# Minibinder variants against *Pseudomonas* 2-dehydropantoate 2-reductase

Target, 2-dehydropantoate 2-reductase from the *Pseudomonas syringae* group (possibly a single domain): MANLQQARWQKLVWNVPYNGLSALLQTSTSQLMTDPDSQALIQALMDEVVQGAQACGHALPPGFAQHLFTVTQSMPDYRPSMYHDLVEKRPLELEAIYARPLAAALAAGFNMPRVRALYQALAFIDRANRSANEE

Starting minibinder, 89 residues: GEEVIEFVNFKGAMKAIQEIFEEAEDEEEFKEEFDELVEEIEEKFEELAEEVGDDEEAQERIRELLESFLLLMEIMKDDFVYEFEFRER

Predicted starting complex, target first:
């Protein structure tokens, strides 16, 4: 059985870029994968998550991010749950996907600046949506 | 790479997860059907592993690909399980 923390970090390698960017840019995984600039940003985000996991003592297998990126190119068109959360003005899963991993990596001495920037943009949207819902 | 993706029908498996979600009456039924789909994928990979025999590089590549497929399937499962919280039926 895989280490539970390692499994969480493995999912984050995908969830951080694909959940976050699909919501922020209001697009699907297929559309993100057809553009060279979004591809480069995804790979940079994946690399930060891999390094964050390593800093926390949960090193991922060699080539993990690249392999996952390649397999994602073969997916059918998909809109992750955060896309739907944003469209329907539901709370975004920012604590599990961004805040906790960012805090854990920072405590271990590693800053994930692109992940943090994505988190900050999404957090603004999430706060705005929650304020509107609190009438 | 791509030949293995087509052999195990990965795109079809990913579409099947969405179809199972749309047809399932509740989360428990969805999870049961999802587990059956995972078993089908694992059986396809076992067939592929038997075909490549003792080629250690091919065997490792097959395991890596299977792990990636299962991870993506699990991510989608998590999304659909989450969606049951908002379903009205």
């Amino acid at each position: 059985m895989a280490n539970l923390q390692q499994a969480r970090w493995q999912k984050l390698v995908w969830n951080v870029p694909y959940n976050g960017l699909s919501a922020l840019l209001q697009t699907s995984t297929s559309q993100l994968m057809t553009d060279p600039d979004s591809q480069a940003l995804i790979q940079a985000l994946m690399d930060e998550v891999v390094q964050g996991a390593q800093a926390c003592g949960h090193a991922l297998p060699p080539g993990f991010a690249q392999h996952l990126f390649t397999v994602t190119q073969s997916m059918p068109d998909y809109r992750p749950s955060m896309y739907h959360d944003l469209v329907e003005k539901r709370p975004l899963e920012l604590e599990a996907i961004y805040a906790r991993p960012l805090a854990a990596a920072l405590a271990a001495g590693f800053n994930m600046p692109r992940v943090r920037a994505l988190y900050q943009a999404l957090a603004f949207i999430d706060r705005a949506n929650r304020s509107a819902n609190e009438e | 790479g791509e030949e293995v993706i087509e052999f195990v029908n990965f795109k079809g498996a990913m579409k099947a997860i969405q179809e199972i979600f749309e047809e399932a009456e509740d989360e428990e039924e969805f999870k049961e059907e999802f587990d059956e789909l995972v078993e089908e994928i694992e059986e396809k990979f076992e067939e592929l592993a038997e075909e490549v025999g003792d080629d250690e590089e091919a065997q490792e590549r097959i395991r890596e690909l299977l792990e990636s497929f299962l991870l993506l399937m699990e991510i989608m499962k998590d999304d659909f399980v989450y969606e049951f919280e908002f379903r009205e039926r």

The target site combined a largely nonpolar patch (Trp14, Phe64, Leu68, Val71, Met75) with polar and charged residues, including Lys11, Ser81, Asp85 and Arg90. The binder faced it mainly with helix 4, while helix 2 lay against the stretch from Val71 to Pro76. All structures and outcomes here are computed predictions, and none was tested in the laboratory.

Mutations always refer to the binder. Each variant was made from, and compared with, the best design so far, called the parent.

## I5L+F10Y+L72T

I5L+F10Y+L72T gave a far worse predicted binder. In the parent, the binder's Ile5 touched the target's Ser74, its Phe10 met Val71, and its Leu72 sat among Trp14, Leu68, Val71 and Met75. The variant could not be placed reliably, so its contacts were unknown. A short, polar threonine plausibly filled the Leu72 site poorly, though the other mutations may have contributed.

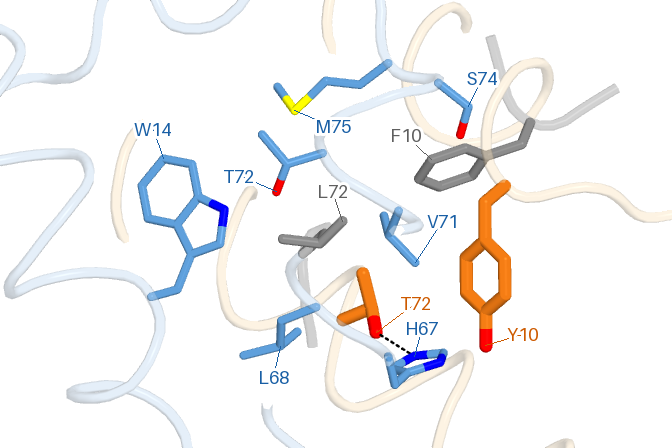
L72T and F10Y near the target's Trp14, Leu68, Val71 and Met75, with old side chains gray, new ones orange and target residues blue. The close-ups each come from a single predicted structure, whose polar contacts are dashed; the discussion ignores those that don't recur across predictions.

## L72H+E83K

Under L72H+E83K, predicted binding was far worse. The binder's His72 still reached the target's Leu68 and Val71 but lost Trp14 and Met75. Binder Glu83 had formed a salt bridge with target Arg90, whereas lysine lay against Ser81 and His84 and hydrogen-bonded to the Arg79 backbone. Both the more polar ring and the charge reversal may have been costly.

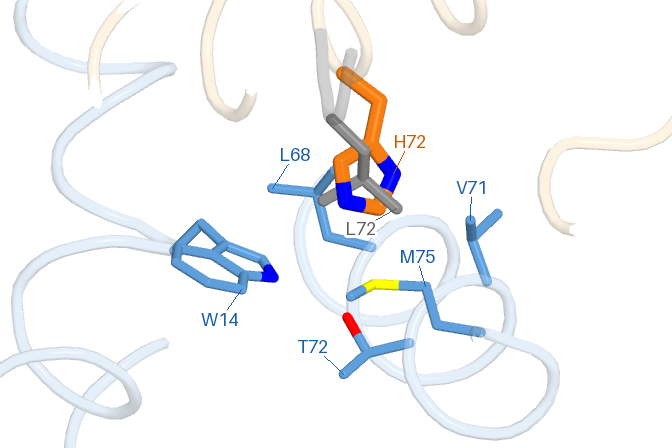
L72H beside the target's Trp14, Leu68, Val71 and Met75.

## K11R+S68I

K11R+S68I kept predicted affinity at about the parent's level. The binder's Ser68 had only grazed the target's His67 and Val71, while isoleucine packed against both, plus Phe64 and Leu68. Binder residue 11 moved from target Ser74 to Pro76. Contacts lost elsewhere, including that of binder Leu72 with target Met75, may have offset the added packing.

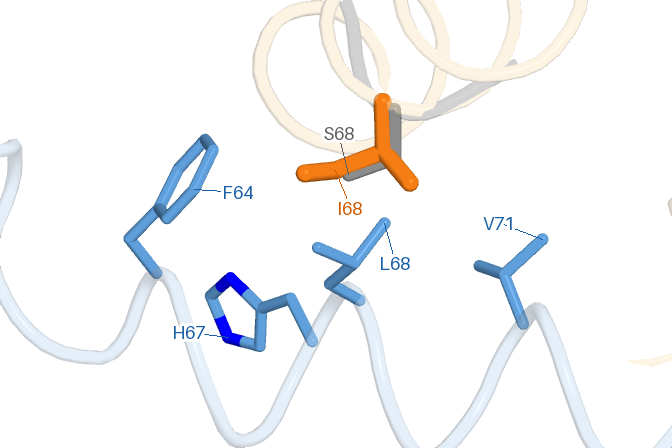
S68I facing the target's Phe64, His67, Leu68 and Val71.

## L72N+M76A+E83P

L72N+M76A+E83P yielded a much poorer predicted binder, with no dependable pose. The mutations put an amide in the nonpolar Leu72 site, shortened the side chain that had rested on target Tyr78, and removed the acid paired with target Arg90. Proline could also have disturbed helix 4.

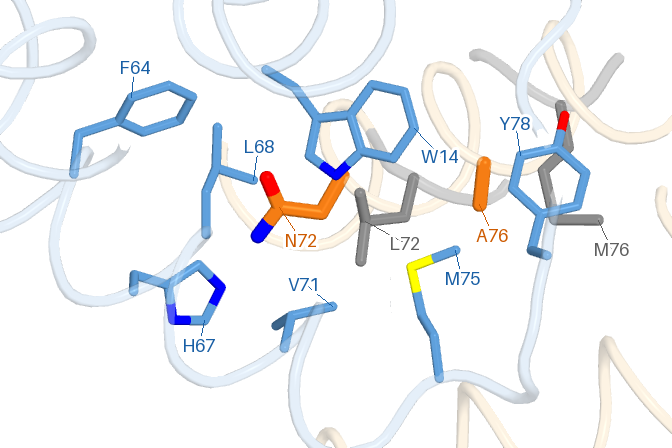
L72N and M76A near the target's Trp14, Leu68, Val71 and Tyr78.

## L71F+E74Q+F86A

With L71F+E74Q+F86A, modelled binding was worse. The binder's Leu71 had packed against the target's Gln10, Phe64 and Leu68, and phenylalanine exchanged Leu68 for Lys11. Binder Gln74 lost the glutamate's marginal contact with target Lys11, while Ala86 still touched target Arg90 with much less surface. Any of these could explain the decline.

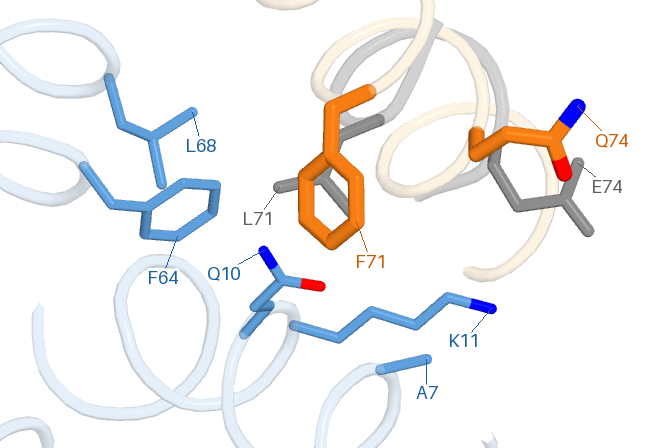
L71F and E74Q beside the target's Gln10, Lys11, Phe64 and Leu68.

## M76L+D79N

Relative to the parent, M76L+D79N sharply lowered predicted affinity. Binder residue 76 stayed against the target's Tyr78. The binder's Asp79 had hydrogen-bonded to target Tyr78 and to both the side chain and backbone of Ser81, and asparagine kept only the Ser81 bonds. The drop was large for such conservative changes, suggesting that the carboxylate, the flexible methionine or both mattered.

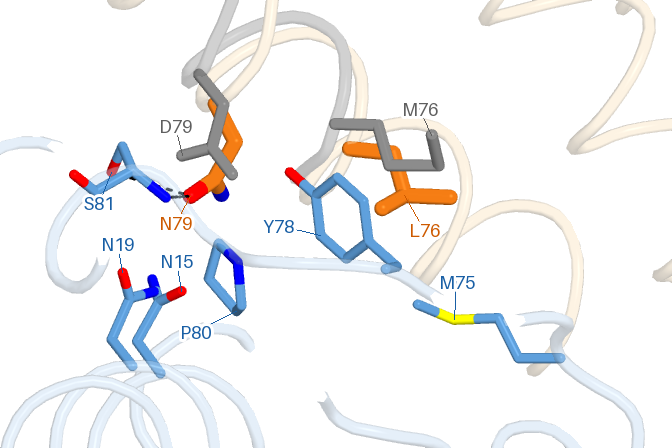
D79N and M76L near the target's Tyr78, Pro80 and Ser81.

## L71Q+I75F+E83H

L71Q+I75F+E83H made a far worse predicted binder, and its position on the target was uncertain. Glutamine introduced polarity beside the target's Phe64 and Leu68, and histidine replaced the acid facing Arg90. The binder's Ile75 had fitted against target Lys11 and Trp14, where a phenyl ring may have been too bulky.

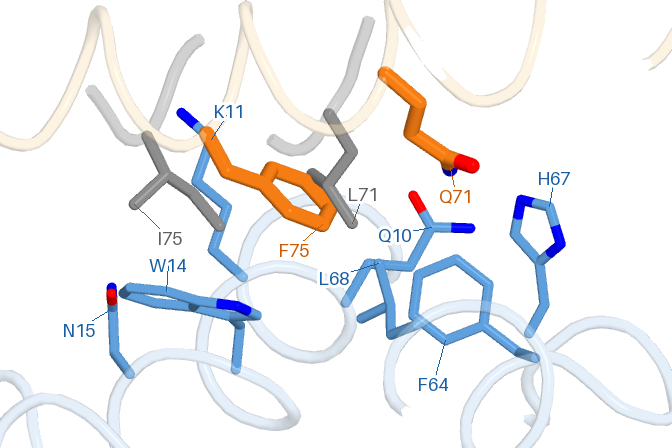
I75F and L71Q beside the target's Lys11, Trp14, Phe64 and Leu68.

## F34Y+E64M

Under F34Y+E64M, computed binding was worse. Binder residue 34, in helix 3, made no lasting target contact in either form. Methionine at 64 packed against the target's His67, which glutamate had only brushed. Elsewhere the binder's Phe10 shifted from target Val71 to Met75, and contacts with Ser74 disappeared. These changes did not clearly explain the outcome.

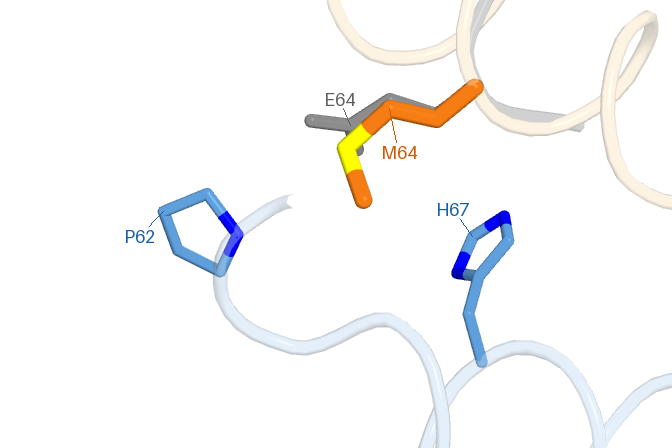
E64M near the target's Pro62 and His67.

## I5L+K11R

I5L+K11R left predicted affinity near baseline. The binder's Leu5 had a looser contact with target Ser74 than isoleucine had. Binder Arg11 hydrogen-bonded to the backbone of the target's Ser74 and Met75 and lay against Pro76. Such bonds at an exposed edge compete with water, which may be why no net gain appeared.

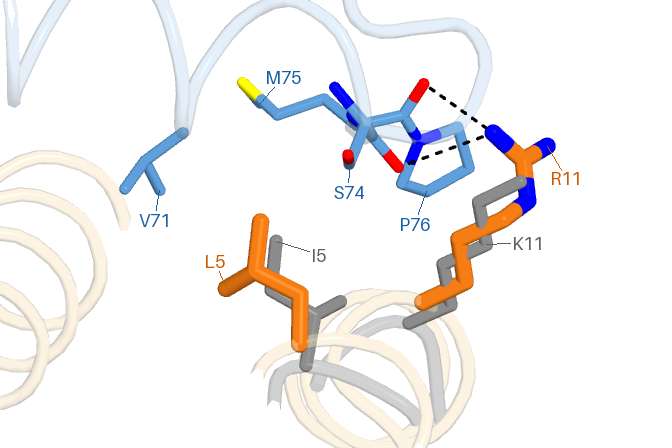
K11R and I5L beside the target's Ser74, Met75 and Pro76.

## L72E+E74D+I75F

L72E+E74D+I75F produced a much worse predicted binder that lacked a reliable pose. Glutamate at 72 would have put a charge against the target's Trp14, Leu68 and Val71, which is usually costly. The shorter acid at 74 and the larger ring at 75, both near target Lys11, could not be judged separately.

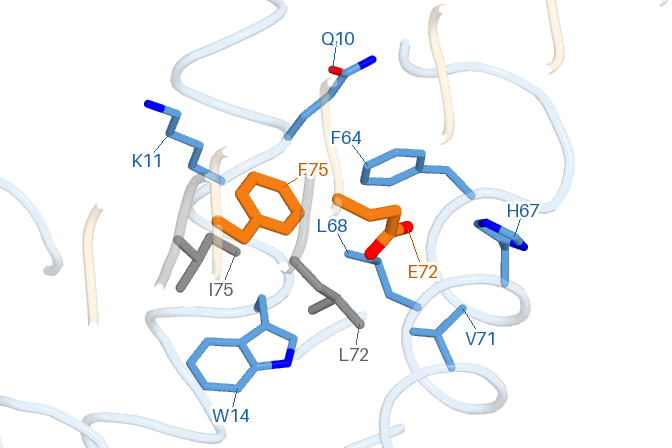
L72E and I75F near the target's Lys11, Trp14, Leu68 and Val71.

## L71E+D79M+E83Y

With L71E+D79M+E83Y, predicted binding was far worse, and no trustworthy pose emerged. The mutations brought a charge toward the target's Phe64 and Leu68 while removing the acids that had engaged Tyr78, Ser81 and Arg90. The chemistry was probably mismatched at both the nonpolar and polar parts of the site.

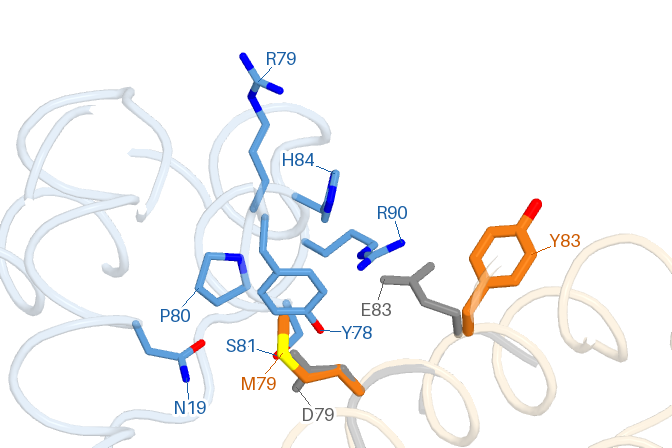
D79M and E83Y, laid onto the parent's pose, near the target's Tyr78, Ser81, His84 and Arg90.

## F69M+D79Y+E83P

Against the parent, F69M+D79Y+E83P greatly reduced predicted affinity, leaving the binding geometry unresolved. The binder's Phe69 had rested on target Val71, a contact methionine might have preserved. Likelier problems were a bulky tyrosine replacing the compact, hydrogen-bonding Asp79, and a proline that could neither pair with target Arg90 nor donate a helical hydrogen bond.

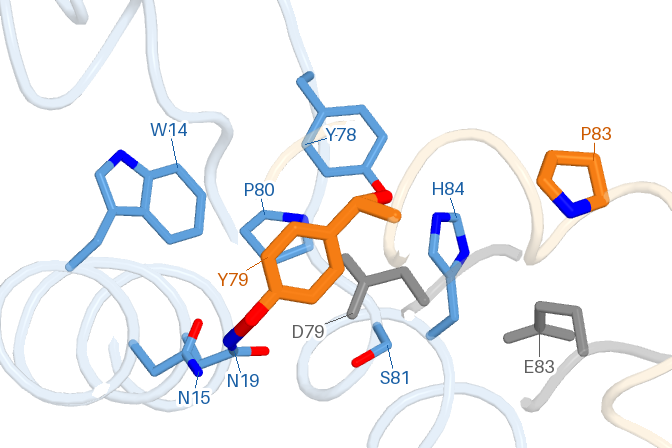
D79Y and E83P near the target's Tyr78, Ser81 and His84.

## F10M+L72F+M76I

F10M+L72F+M76I gave a far poorer predicted binder. The binder's Met10 still met target Val71, and its Phe72 touched the same target residues as leucine had. Binder Ile76, however, scarcely reached target Tyr78. The contacts explained little of so large a drop, although the ring at 72 may have fitted awkwardly, or the branched residue at 76 may have lacked reach.

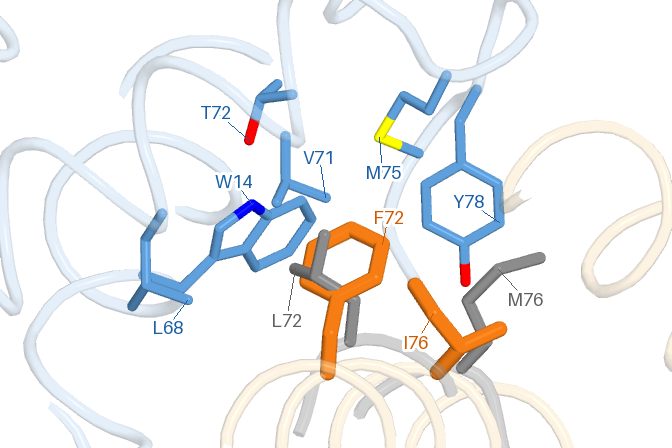
L72F and M76I beside the target's Trp14, Leu68, Val71, Met75 and Tyr78.

## S68I+Y82K

Under S68I+Y82K, predicted binding was better, and this variant became the parent. The binder's Ile68 again covered the target's Phe64, His67, Leu68 and Val71. Binder Tyr82 had packed against target Ser81 and Asp85 and hydrogen-bonded to the latter, whereas lysine formed salt bridges with Asp85 and Glu93. A positive charge suited that acidic pair. Since S68I had brought no gain alongside K11R, the lysine plausibly contributed, but it was never tried alone.

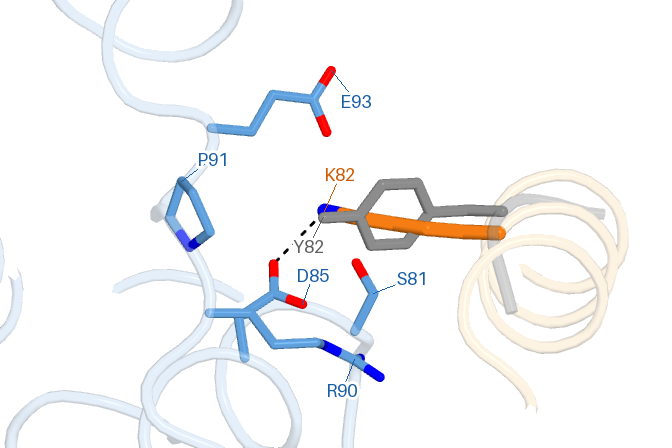
Y82K near the target's Ser81, Asp85 and Glu93.

## M14P+Q18D+E83F

Compared with the new parent, M14P+Q18D+E83F lowered predicted affinity. The binder's Met14 had spanned the target's Met75, Pro76 and Tyr78, but proline retained only Pro76 and may have strained helix 2. Binder Phe83 exchanged the salt bridge to target Arg90 for packing on Ser81 and His84. Binder residue 18 had no persistent target contact before or after.

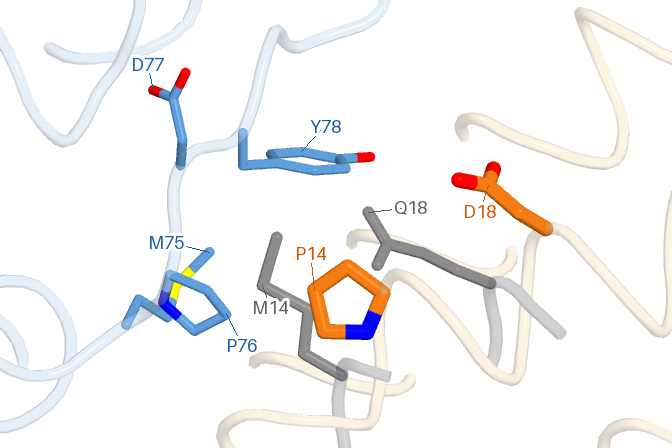
M14P and Q18D near the target's Met75, Pro76, Asp77 and Tyr78.

## L72R+D79R

L72R+D79R yielded a far worse predicted binder. The binder's Arg72 lay against the target's Trp14, Leu68 and Met75 but lost Val71, and brought a charge into nonpolar surroundings. Binder Arg79 hydrogen-bonded to target His84 instead of Tyr78 and Ser81. Both long side chains found contacts, but these apparently did not make up for the original ones.

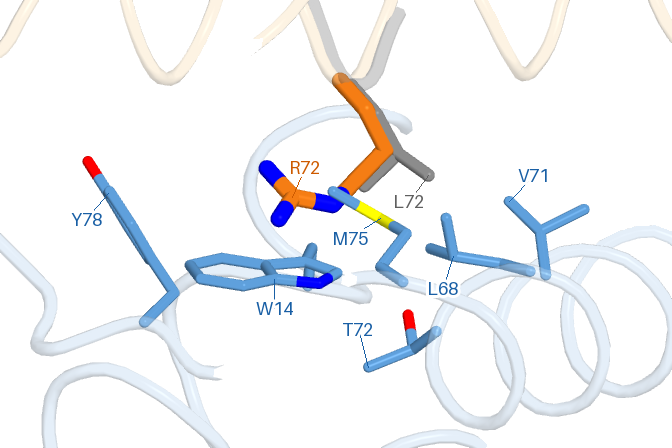
L72R among the target's Trp14, Leu68, Val71 and Met75.

## L65F+L72A

With L65F+L72A, modelled binding was much worse. Phenylalanine at 65 turned a glancing contact with the target's Val71 into real packing. Alanine at 72 lost target Trp14 and Leu68 and hardly reached Val71. It probably left a gap that the nearby ring could not compensate for.

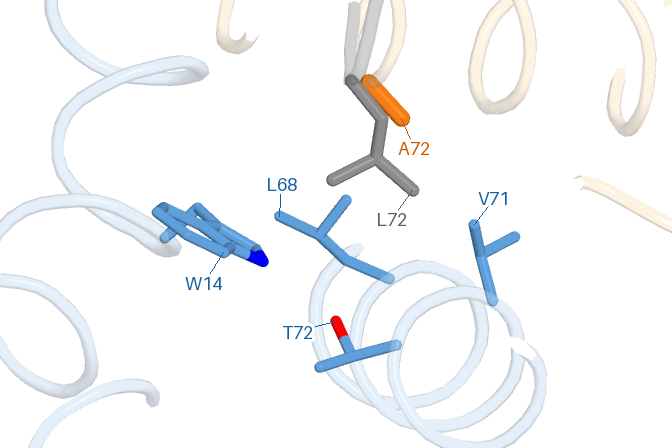
L72A facing the target's Trp14, Leu68 and Val71.

## K11R+E64M+L71I

K11R+E64M+L71I raised predicted affinity above the parent's, and all of its mutations were carried forward. The binder's Met64 packed against the target's Pro61, Phe64 and His67, where glutamate had only skimmed His67. Binder Arg11 stayed on target Pro76, and binder Ile71 kept target Gln10 and Lys11 while giving up Phe64 and Leu68.

Methionine reached further across the patch than it had in the poorer F34Y+E64M variant, perhaps helped by Ile68 one turn along the binder helix. That made it a plausible contributor, though no mutation was isolated.

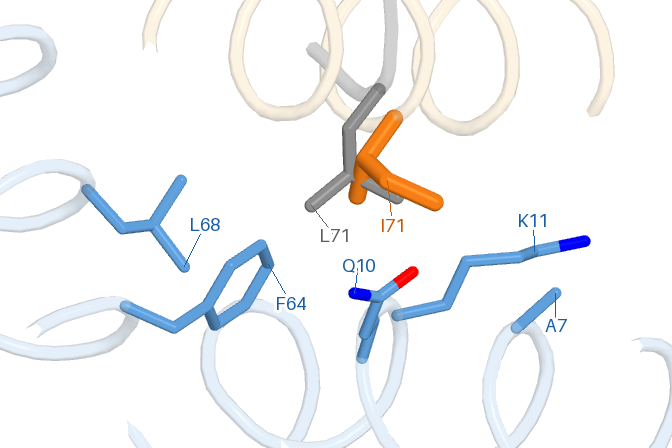
L71I beside the target's Gln10, Lys11, Phe64 and Leu68.

## F34Y+E46K

F34Y+E46K made essentially no difference to predicted binding, and the parent was retained. Both positions lay in binder helix 3, without stable target contacts before or after. Elsewhere, binder Ile71 touched target Phe64 and binder Glu74 formed a salt bridge with target Lys11, with no evident benefit.

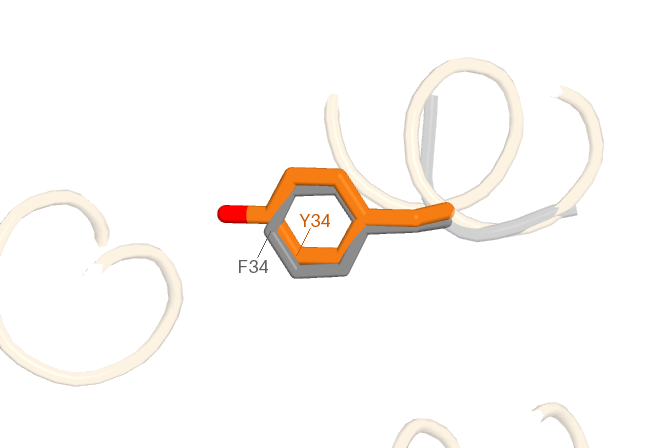
F34Y, with no target residue close enough to be drawn.

## Final design

The best design carried K11R+E64M+S68I+L71I+Y82K. It was predicted to bind far better than the starting minibinder, and its interface was modelled with confidence.

Final sequence: GEEVIEFVNFRGAMKAIQEIFEEAEDEEEFKEEFDELVEEIEEKFEELAEEVGDDEEAQERIRMLLEIFLILMEIMKDDFVKEFEFRER

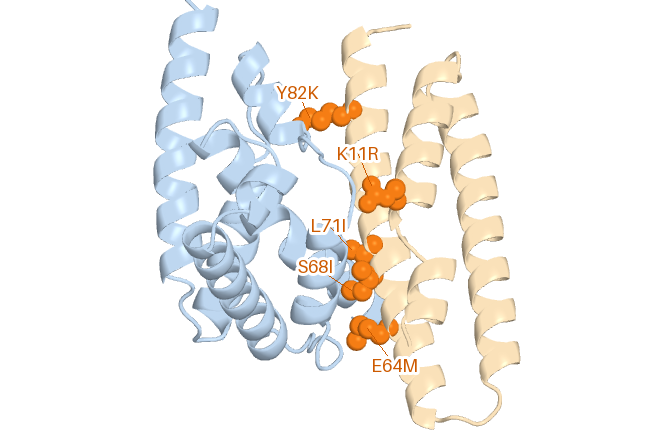
The final complex, with the target pale blue, the binder pale orange and side chains that differ from the start as orange spheres.

## What the target favored

The predictions favored a continuous nonpolar face on binder helix 4. Leucine at 72 sat against the target's Trp14, Leu68 and Val71, and every variant replacing it fared far worse, whether the substitute was small, polar, charged or aromatic. Binder Met64 and Ile68 extended this face over target Pro61, Phe64 and His67. Aliphatic residues at binder 71 and 75 met target Gln10, Lys11 and Trp14, and binder Met76 rested on target Tyr78. From helix 2, binder Phe10, Arg11 and Met14 covered the target's Val71, Met75, Pro76 and Tyr78.

Toward the end of helix 4, the predictions favored matched polar groups. Binder Asp78 paired with target Lys11, Asp79 with Tyr78 and Ser81, Lys82 with Asp85 and Glu93, and Glu83 with Arg90, which binder Phe86 also packed against.

The models argued against replacing binder Leu72, Met76, Asp79 or Glu83, putting polar residues at 71 or aromatic rings at 71 or 75, and introducing proline into the contacting helices. Because mutations were always made in combination, these preferences remain inferences from the pattern across variants.